# Edits to a minibinder against a Leptospira AlpA-family regulator

The site on this target, an AlpA-family transcriptional regulator from Leptospira, posed a mixed chemical problem. Its loops and strands placed aromatic and aliphatic side chains among charges and exposed backbone, so a binder had to cover nonpolar surface without leaving buried polar groups unpaired. All structures and effects on binding described here were computed, not measured.

Target sequence: MNALATKTSKIKLSSHIRKLFYSPKEFGRILGKSEKTILRWDERGDFPFPRYDFGERSSGWLISDVEKWLNSRASKKDKT

Starting binder, a helical protein of 85 residues: SEQYEKTRALQAEIKRYFREGRDLSEIGEPVEKLKELAPSLTDRDILYILYMLLQGAKEEGISPELFRRYEADIDRRYEELEARQ

In silico complex, binder last:
Amino acid sequence: MNALATKTSKIKLSSHIRKLFYSPKEFGRILGKSEKTILRWDERGDFPFPRYDFGERSSGWLISDVEKWLNSRASKKDKT
Amino acid sequence: SEQYEKTRALQAEIKRYFREGRDLSEIGEPVEKLKELAPSLTDRDILYILYMLLQGAKEEGISPELFRRYEADIDRRYEELEARQ
């Protein structure tokens, strides 16, 4: 058996991949609202982008969607 | 919302593929549909979503052997993307 020394660092997916989603708590922090308020607004259809649910404790919105939406609001000086 | 239900159905389909032990190459159709619903997703974003769905499937009871196989496959695909720049 030929064991080659692994000099190449193994990139762990969980430690390298950039965060992709804001949680309800994080999105609420951005808007200065509680996570309950954010979830209620989402249920009403107030956001023009979908929520993703991966599991019981894993849901959120794409950071790119939120940032695009916020930039649009900043341009118009809208308040939700 | 209708968009939320569609994304949820696609996510469930992908997790079912994990439970069945199917090769990652076989999930191309649900991945393409997800990209249609969220066109800002990059290939890197897709790999992250697959990793998150794999974690959810682990919570739902897929074997540690299947989890390790999928984790390695996703990690390899991520390395290939990074090599392309």
């Amino acid at each position: 058996m030929n064991a080659l020394a692994t000099k190449t660092s193994k990139i762990k997916l969980s430690s390298h991949i950039r965060k992709l989603f804001y949680s309800p708590k994080e999105f609420g922090r951005i808007l200065g609202k509680s996570e309950k308020t954010i979830l209620r607004w989402d249920e009403r259809g107030d956001f023009p982008f979908p929520r993703y649910d991966f599991g019981e404790r894993s849901s959120g919105w794409l950071i790119s969607d939120v940032e695009k939406w916020l930039n649009s609001r900043a341009s118009k000086k809208d308040k939700t | 919302s209708e968009q939320y239900e569609k994304t949820r159905a696609l996510q469930a389909e992908i997790k079912r593929y994990f439970r069945e032990g199917r090769d990652l190459s076989e999930i191309g159709e649900p991945v393409e549909k997800l990209k249609e619903l969220a066109p800002s997703l990059t290939d890197r974003d897709i790999l992250y979503i697959l990793y998150m769905l794999l974690q959810g499937a682990k919570e739902e009871g897929i074997s540690p052997e299947l989890f390790r196989r999928y984790e390695a496959d996703i990690d390899r695909r991520y390395e290939e993307l990074e090599a392309r720049q």

## Round 1: Ser40Leu + Tyr78Phe

Ser40Leu + Tyr78Phe was predicted to be tolerated, and the starting design remained the parent. Without its hydroxyl, the ring on binder helix 4 lost a hydrogen bond to target His16, but kept Leu13 and reached Ile17. The new loop leucine lay against target Lys68.

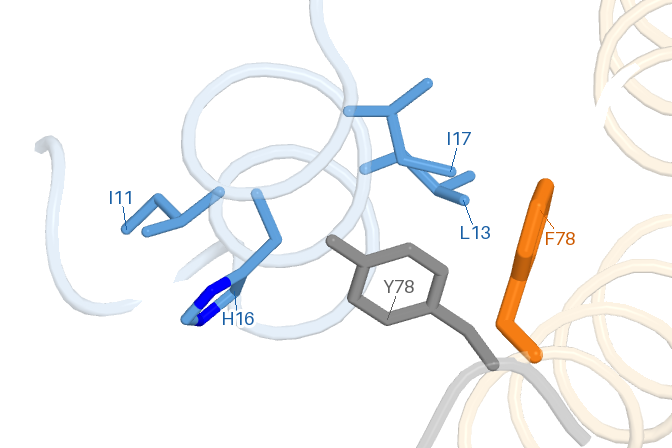
Tyr78Phe, with the old side chain gray, the new one orange, and target Leu13, His16 and Ile17 blue. These views use one predicted model apiece and draw its polar contacts as dashes; the text counts only contacts that most of the models share.

## Round 2: Arg44Ala + Leu53Phe

Arg44Ala + Leu53Phe ranked far higher and became the parent. On binder helix 3, position 44 stayed marginal, while position 53 met target Phe54 before and after. The binder shifted, its Gln11 and Lys15 bonding to the backbone of target Arg51 and Asp53, and its Leu34 reaching target Tyr52. Aromatic pairing may have seated it better along the strand, although neither edit was tested alone.

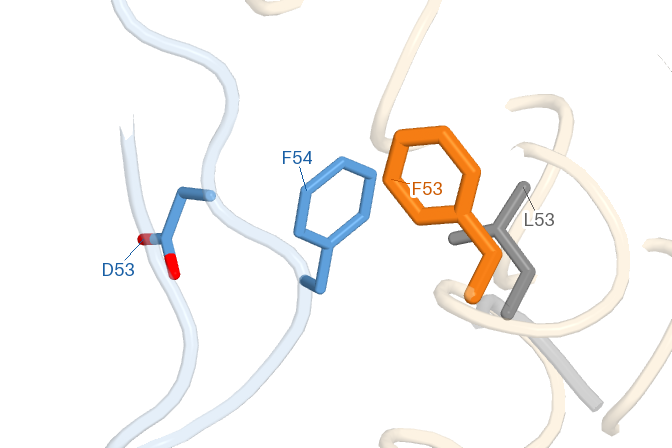
Leu53Phe beside target Asp53 and Phe54.

## Round 3: Gln11Asn + Glu71Asp

Predicted binding was far weaker with Gln11Asn + Glu71Asp. Shortening the helix 1 amide removed its hydrogen bonds to the backbone of target Arg51 and Asp53, probably for lack of reach. On helix 4, Asp71 exchanged contact with target Ile11 for a salt bridge to Lys10.

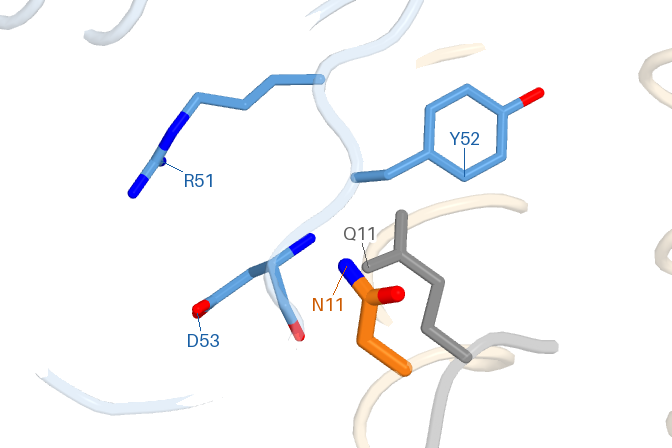
Gln11Asn with target Arg51, Tyr52 and Asp53.

## Round 4: Tyr48Asp + Phe53Ile

Tyr48Asp + Phe53Ile was predicted to be severely damaging. Binder Tyr48 had covered target Leu13, His16 and Leu20, whereas aspartate paired with Arg18. Ile53 only grazed target Phe54, and the binder moved. A new salt bridge apparently could not replace the aromatic surface removed from helix 3.

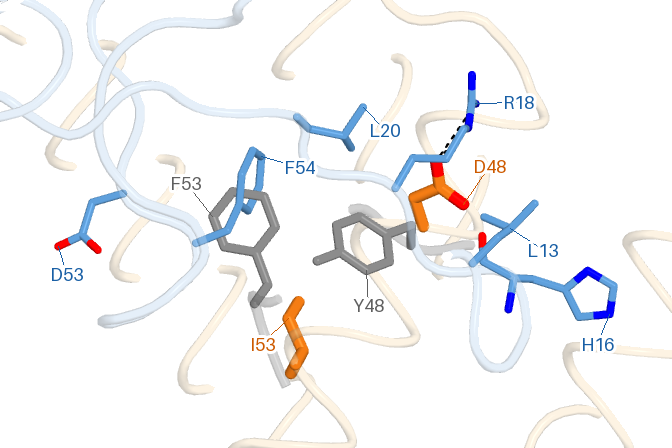
Tyr48Asp + Phe53Ile with target Leu13, His16, Arg18, Leu20 and Phe54.

## Round 5: Asp45Gln + Tyr51Arg

Asp45Gln + Tyr51Arg ranked lower than the parent. On helix 3, neutral Gln45 gave up a salt bridge to target Arg18 and a hydrogen bond to His16. The new arginine left target Ile11 and Leu13, plausibly poor partners for a charge. The binder shifted and lost helix 4 contacts too.

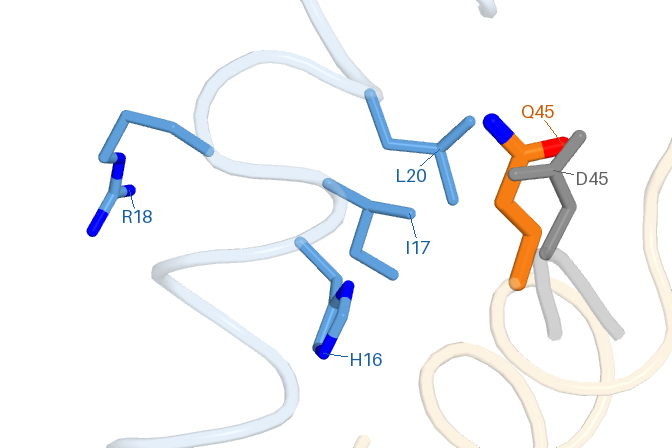
Asp45Gln near target His16, Ile17, Arg18 and Leu20.

## Round 6: Glu59Gly + Asp75Tyr

The predicted effect of Glu59Gly + Asp75Tyr was negative. Both binder carboxylates had hydrogen-bonded to target backbone, Glu59 at Glu56 and Asp75 at Lys12 and Leu13. Neither replacement did so, and the tyrosine's contact with target Lys10 and Leu13 seemed insufficient compensation.

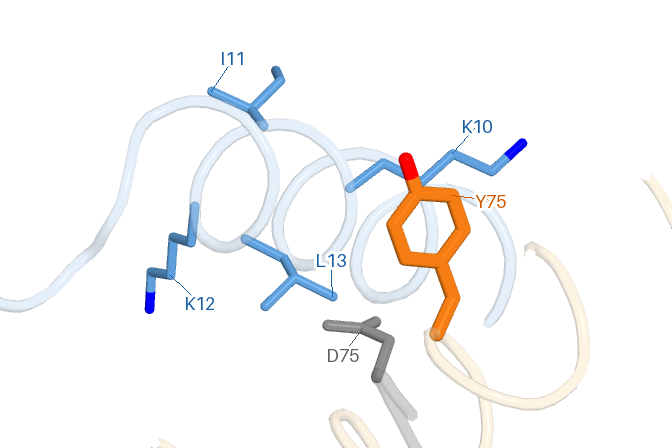
Asp75Tyr alongside target Lys10 through Leu13.

## Round 7: Tyr51Leu + Arg68Gly

Tyr51Leu + Arg68Gly ranked about level with the parent and was not kept. Leucine preserved contact with target Ile11 and Leu13, suggesting that nonpolar bulk sufficed without a ring. Binder Arg68, on helix 4, had only skimmed the target.

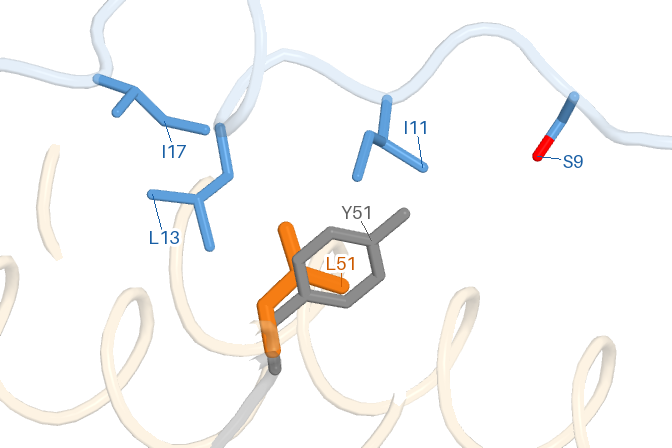
Tyr51Leu with target Ile11, Leu13 and Ile17.

## Round 8: Ser40Thr + Ala44Val

Ser40Thr + Ala44Val left predicted binding essentially unchanged, so the parent stood. The loop threonine, like serine, merely brushed target Ser64, and binder Val44 found no lasting partner. Both positions appeared peripheral.

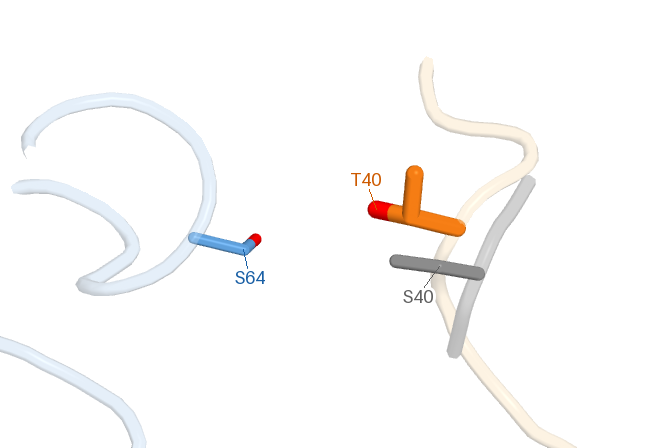
Ser40Thr near target Ser64.

## Round 9: Asp45Asn + Asp75Lys

Asp45Asn + Asp75Lys was predicted to be damaging. Asn45 kept target Leu20 but lost Arg18 and His16 despite its similar size, which hinted at a role for charge. Lys75, unable to accept hydrogen bonds through its charged side chain, lost those to the backbone of target Lys12 and Leu13.

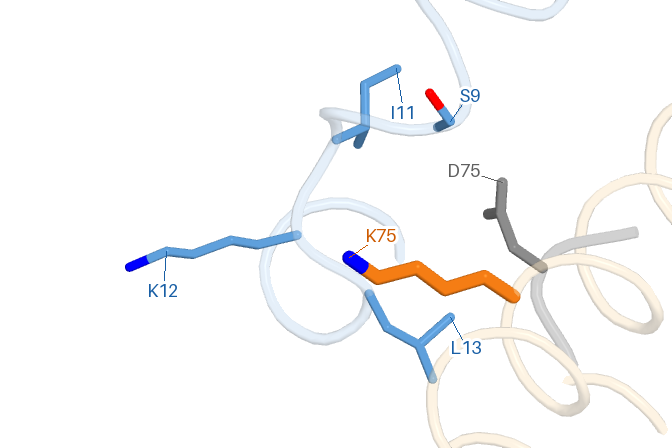
Asp75Lys with target Ser9, Ile11, Lys12 and Leu13.

## Round 10: Asp45Trp + Glu71Leu

Asp45Trp + Glu71Leu ranked far lower. Tryptophan rested against target Ile17 and Leu20 but sacrificed the polar links to His16 and Arg18. Binder Leu71 lost contact with target Ile11, so greater hydrophobicity brought no better packing there.

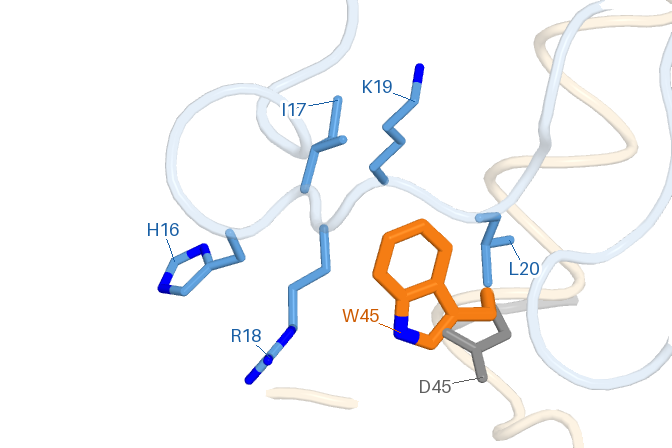
Asp45Trp beside target His16 through Leu20.

## Round 11: Lys15Arg + Phe53Leu

Lys15Arg + Phe53Leu had a large negative predicted effect. Arg15 still bonded to the backbone of target Asp53 but no longer touched Phe54, while binder Leu53 retained that contact. Binder Gln11 lost its bond to target Arg51. These modest changes did not fully explain the size of the drop.

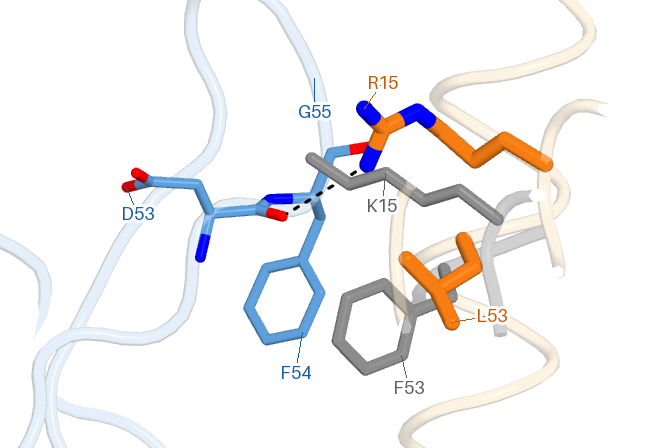
Lys15Arg + Phe53Leu with target Asp53, Phe54 and Gly55.

## Round 12: Leu34Ile + Gly56Val

With Leu34Ile + Gly56Val, predicted binding was much weaker. Ile34 on helix 2 still met target Tyr52, and Val56 on helix 3 made fuller contact with target Phe54 than glycine had. The contacts left the result unexplained, though β-branched residues generally suit helices poorly.

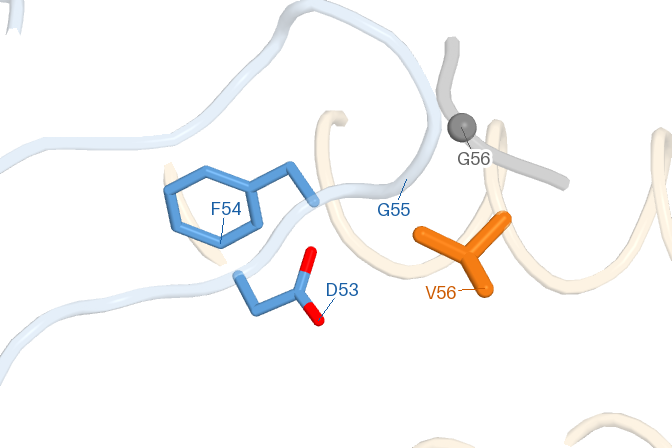
Gly56Val next to target Asp53, Phe54 and Gly55.

## Round 13: Leu41Phe + Tyr51Ala

Leu41Phe + Tyr51Ala ranked lower. The loop phenylalanine engaged target Leu62, but alanine lost target Ile11 and scarcely reached Leu13. Binder Tyr48, Asp75 and Tyr78 also shed contacts along that stretch, consistent with bulk at position 51 supporting its neighbours.

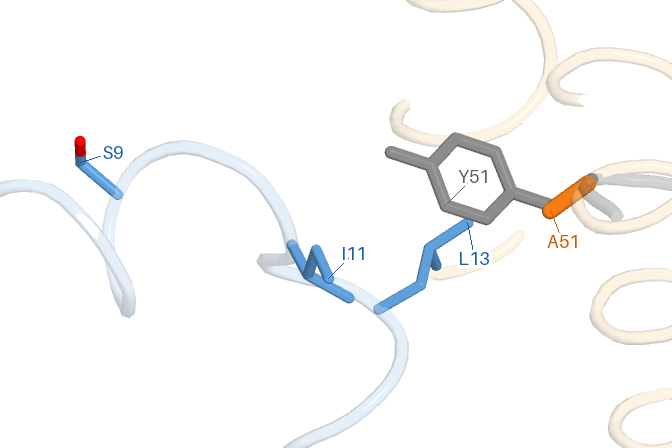
Tyr51Ala with target Ser9, Ile11 and Leu13.

## Round 14: Tyr4Arg + Thr7Ser

Tyr4Arg + Thr7Ser was predicted to be advantageous and became the parent. Both original helix 1 residues had leaned on target Pro50, as Ser7 still did. Arg4 formed a salt bridge with target Asp42 and hydrogen bonds to the backbone of Asp42, Phe47 and Phe49. Its guanidinium group, well suited to clustered carbonyls, offered a plausible explanation, but the edits were not separated.

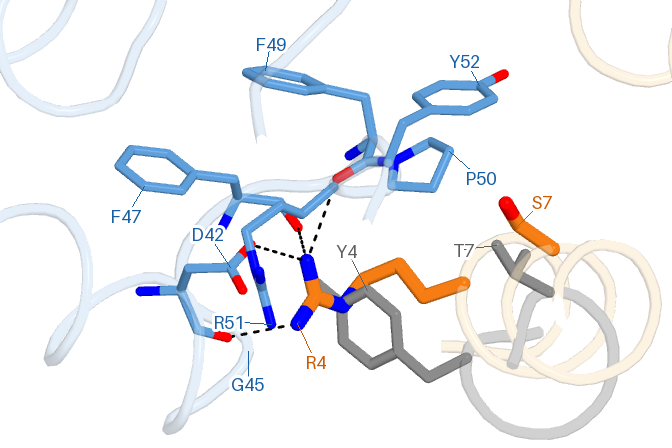
Tyr4Arg + Thr7Ser with target Asp42, Phe47, Phe49 and Pro50.

## Round 15: Lys6Glu + Val31Gly

The predicted effect of Lys6Glu + Val31Gly was neutral, and the pair was not carried forward. These positions, on helices 1 and 2, had no persistent contact with the target before or after.

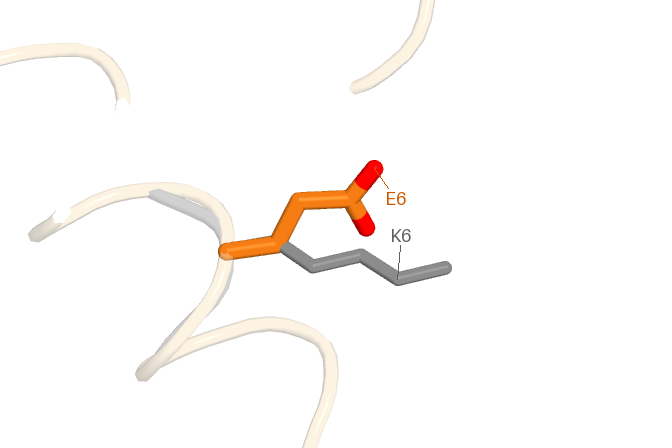
Lys6Glu, with no target residue close enough to draw.

## Round 16: Leu41Phe + Asp75Glu

Leu41Phe + Asp75Glu weakened predicted binding. Phe41 reached target Leu20 and Leu62, while Glu75 moved to target Ser9, abandoning Lys12 and the backbone bond to Leu13. Since charge was conserved, the shorter aspartate may simply have placed its carboxylate better.

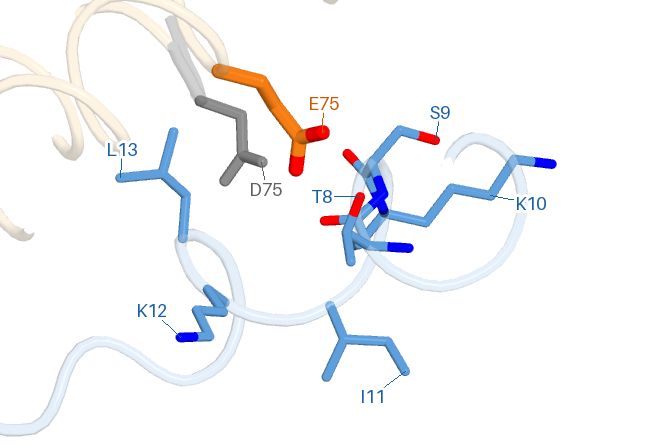
Asp75Glu alongside target Thr8 through Leu13.

## Round 17: Arg4Tyr + Phe53Leu

Arg4Tyr + Phe53Leu, restoring two starting residues, ranked far lower. Tyrosine lay against target Phe49 and Pro50 without arginine's polar network. Leu53 still touched target Phe54, but binder Leu34 lost target Tyr52 and binder Met52 lost target Phe21. Either reversion could have contributed.

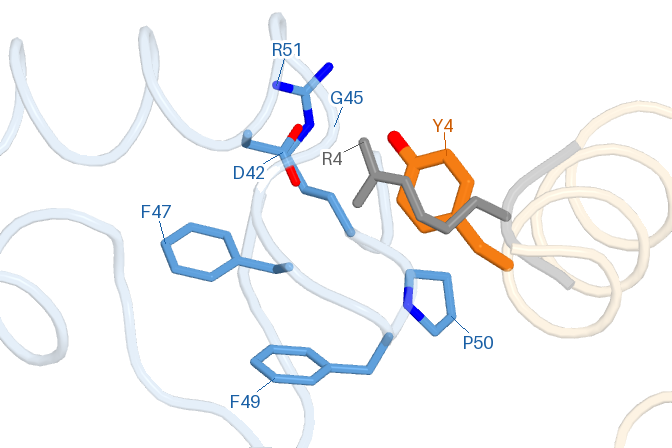
Arg4Tyr with target Asp42, Phe47, Phe49 and Pro50.

## Round 18: Leu41Ile + Gly56Ser

Leu41Ile + Gly56Ser was predicted to be highly damaging. Ile41 contacted target Leu62 and Ser56 bonded to the backbone of target Phe54, but the binder shifted, breaking Arg4's bonds to target Phe47 and Phe49. As with valine earlier, a side chain at position 56 may have hindered close approach to the strand.

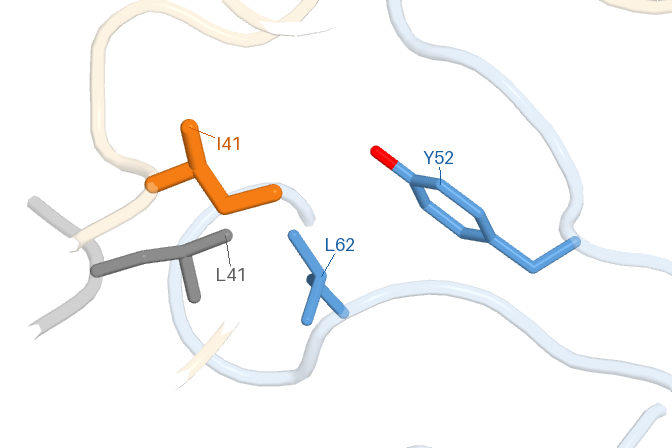
Leu41Ile near target Tyr52 and Leu62.

## Round 19: Asp45Val + Met52Phe

Predicted binding was weaker for Asp45Val + Met52Phe. Valine forfeited the salt bridge to target Arg18, while Phe52 added target Ile17 to methionine's partners, Phe21 and Phe54. The binder moved, and its Arg4 gained target Glu43 but lost the backbone of Phe47 and Phe49. The added contacts apparently did not offset the losses.

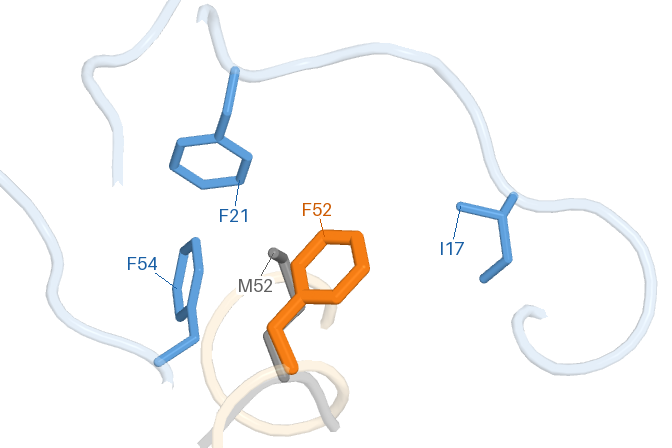
Met52Phe with target Ile17, Phe21 and Phe54.

## The resulting design

The best design came from round 14 and carried Tyr4Arg + Thr7Ser + Arg44Ala + Leu53Phe. It ranked far higher than the start, with a confidently predicted interface.

Final sequence: SEQREKSRALQAEIKRYFREGRDLSEIGEPVEKLKELAPSLTDADILYILYMFLQGAKEEGISPELFRRYEADIDRRYEELEARQ

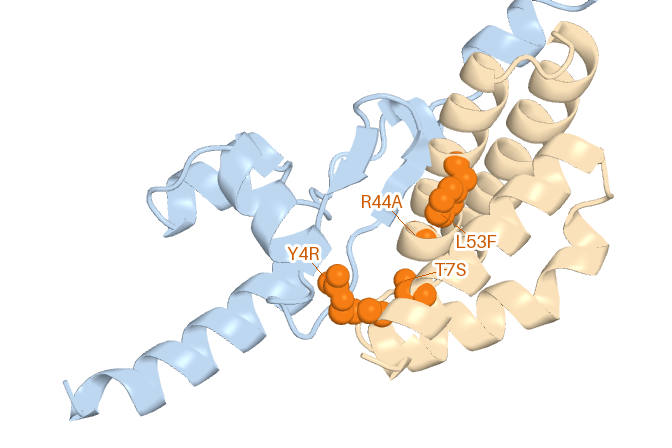
The final complex, with the target pale blue, the binder pale orange and side chains changed from the start as orange spheres.

## What the predictions favored

Because edits came in pairs, preferences at single positions remained inferences. On binder helix 3, the predictions favored a nonpolar face: Phe53 against target Phe54, Tyr48, Ile49 and Met52 over target Leu20 and Phe21, and tyrosine or leucine at position 51 beside target Leu13.

Around that face, they favored polar side chains of suitable length, many bonding to target backbone. Binder Arg4 served target Asp42, Phe47 and Phe49, binder Gln11 and Lys15 served the strand edge around target Asp53, and binder Asp75 served target Leu13. Binder Asp45 supplied the countercharge to target Arg18.

Binder positions 6, 31, 40, 68 and 78 tolerated the edits tried, and position 44 accepted valine in place of alanine. The predictions argued against shortening Gln11, making position 53 aliphatic, adding a side chain at Gly56, or replacing Asp45 or Asp75, even where the replacement offered new nonpolar contact.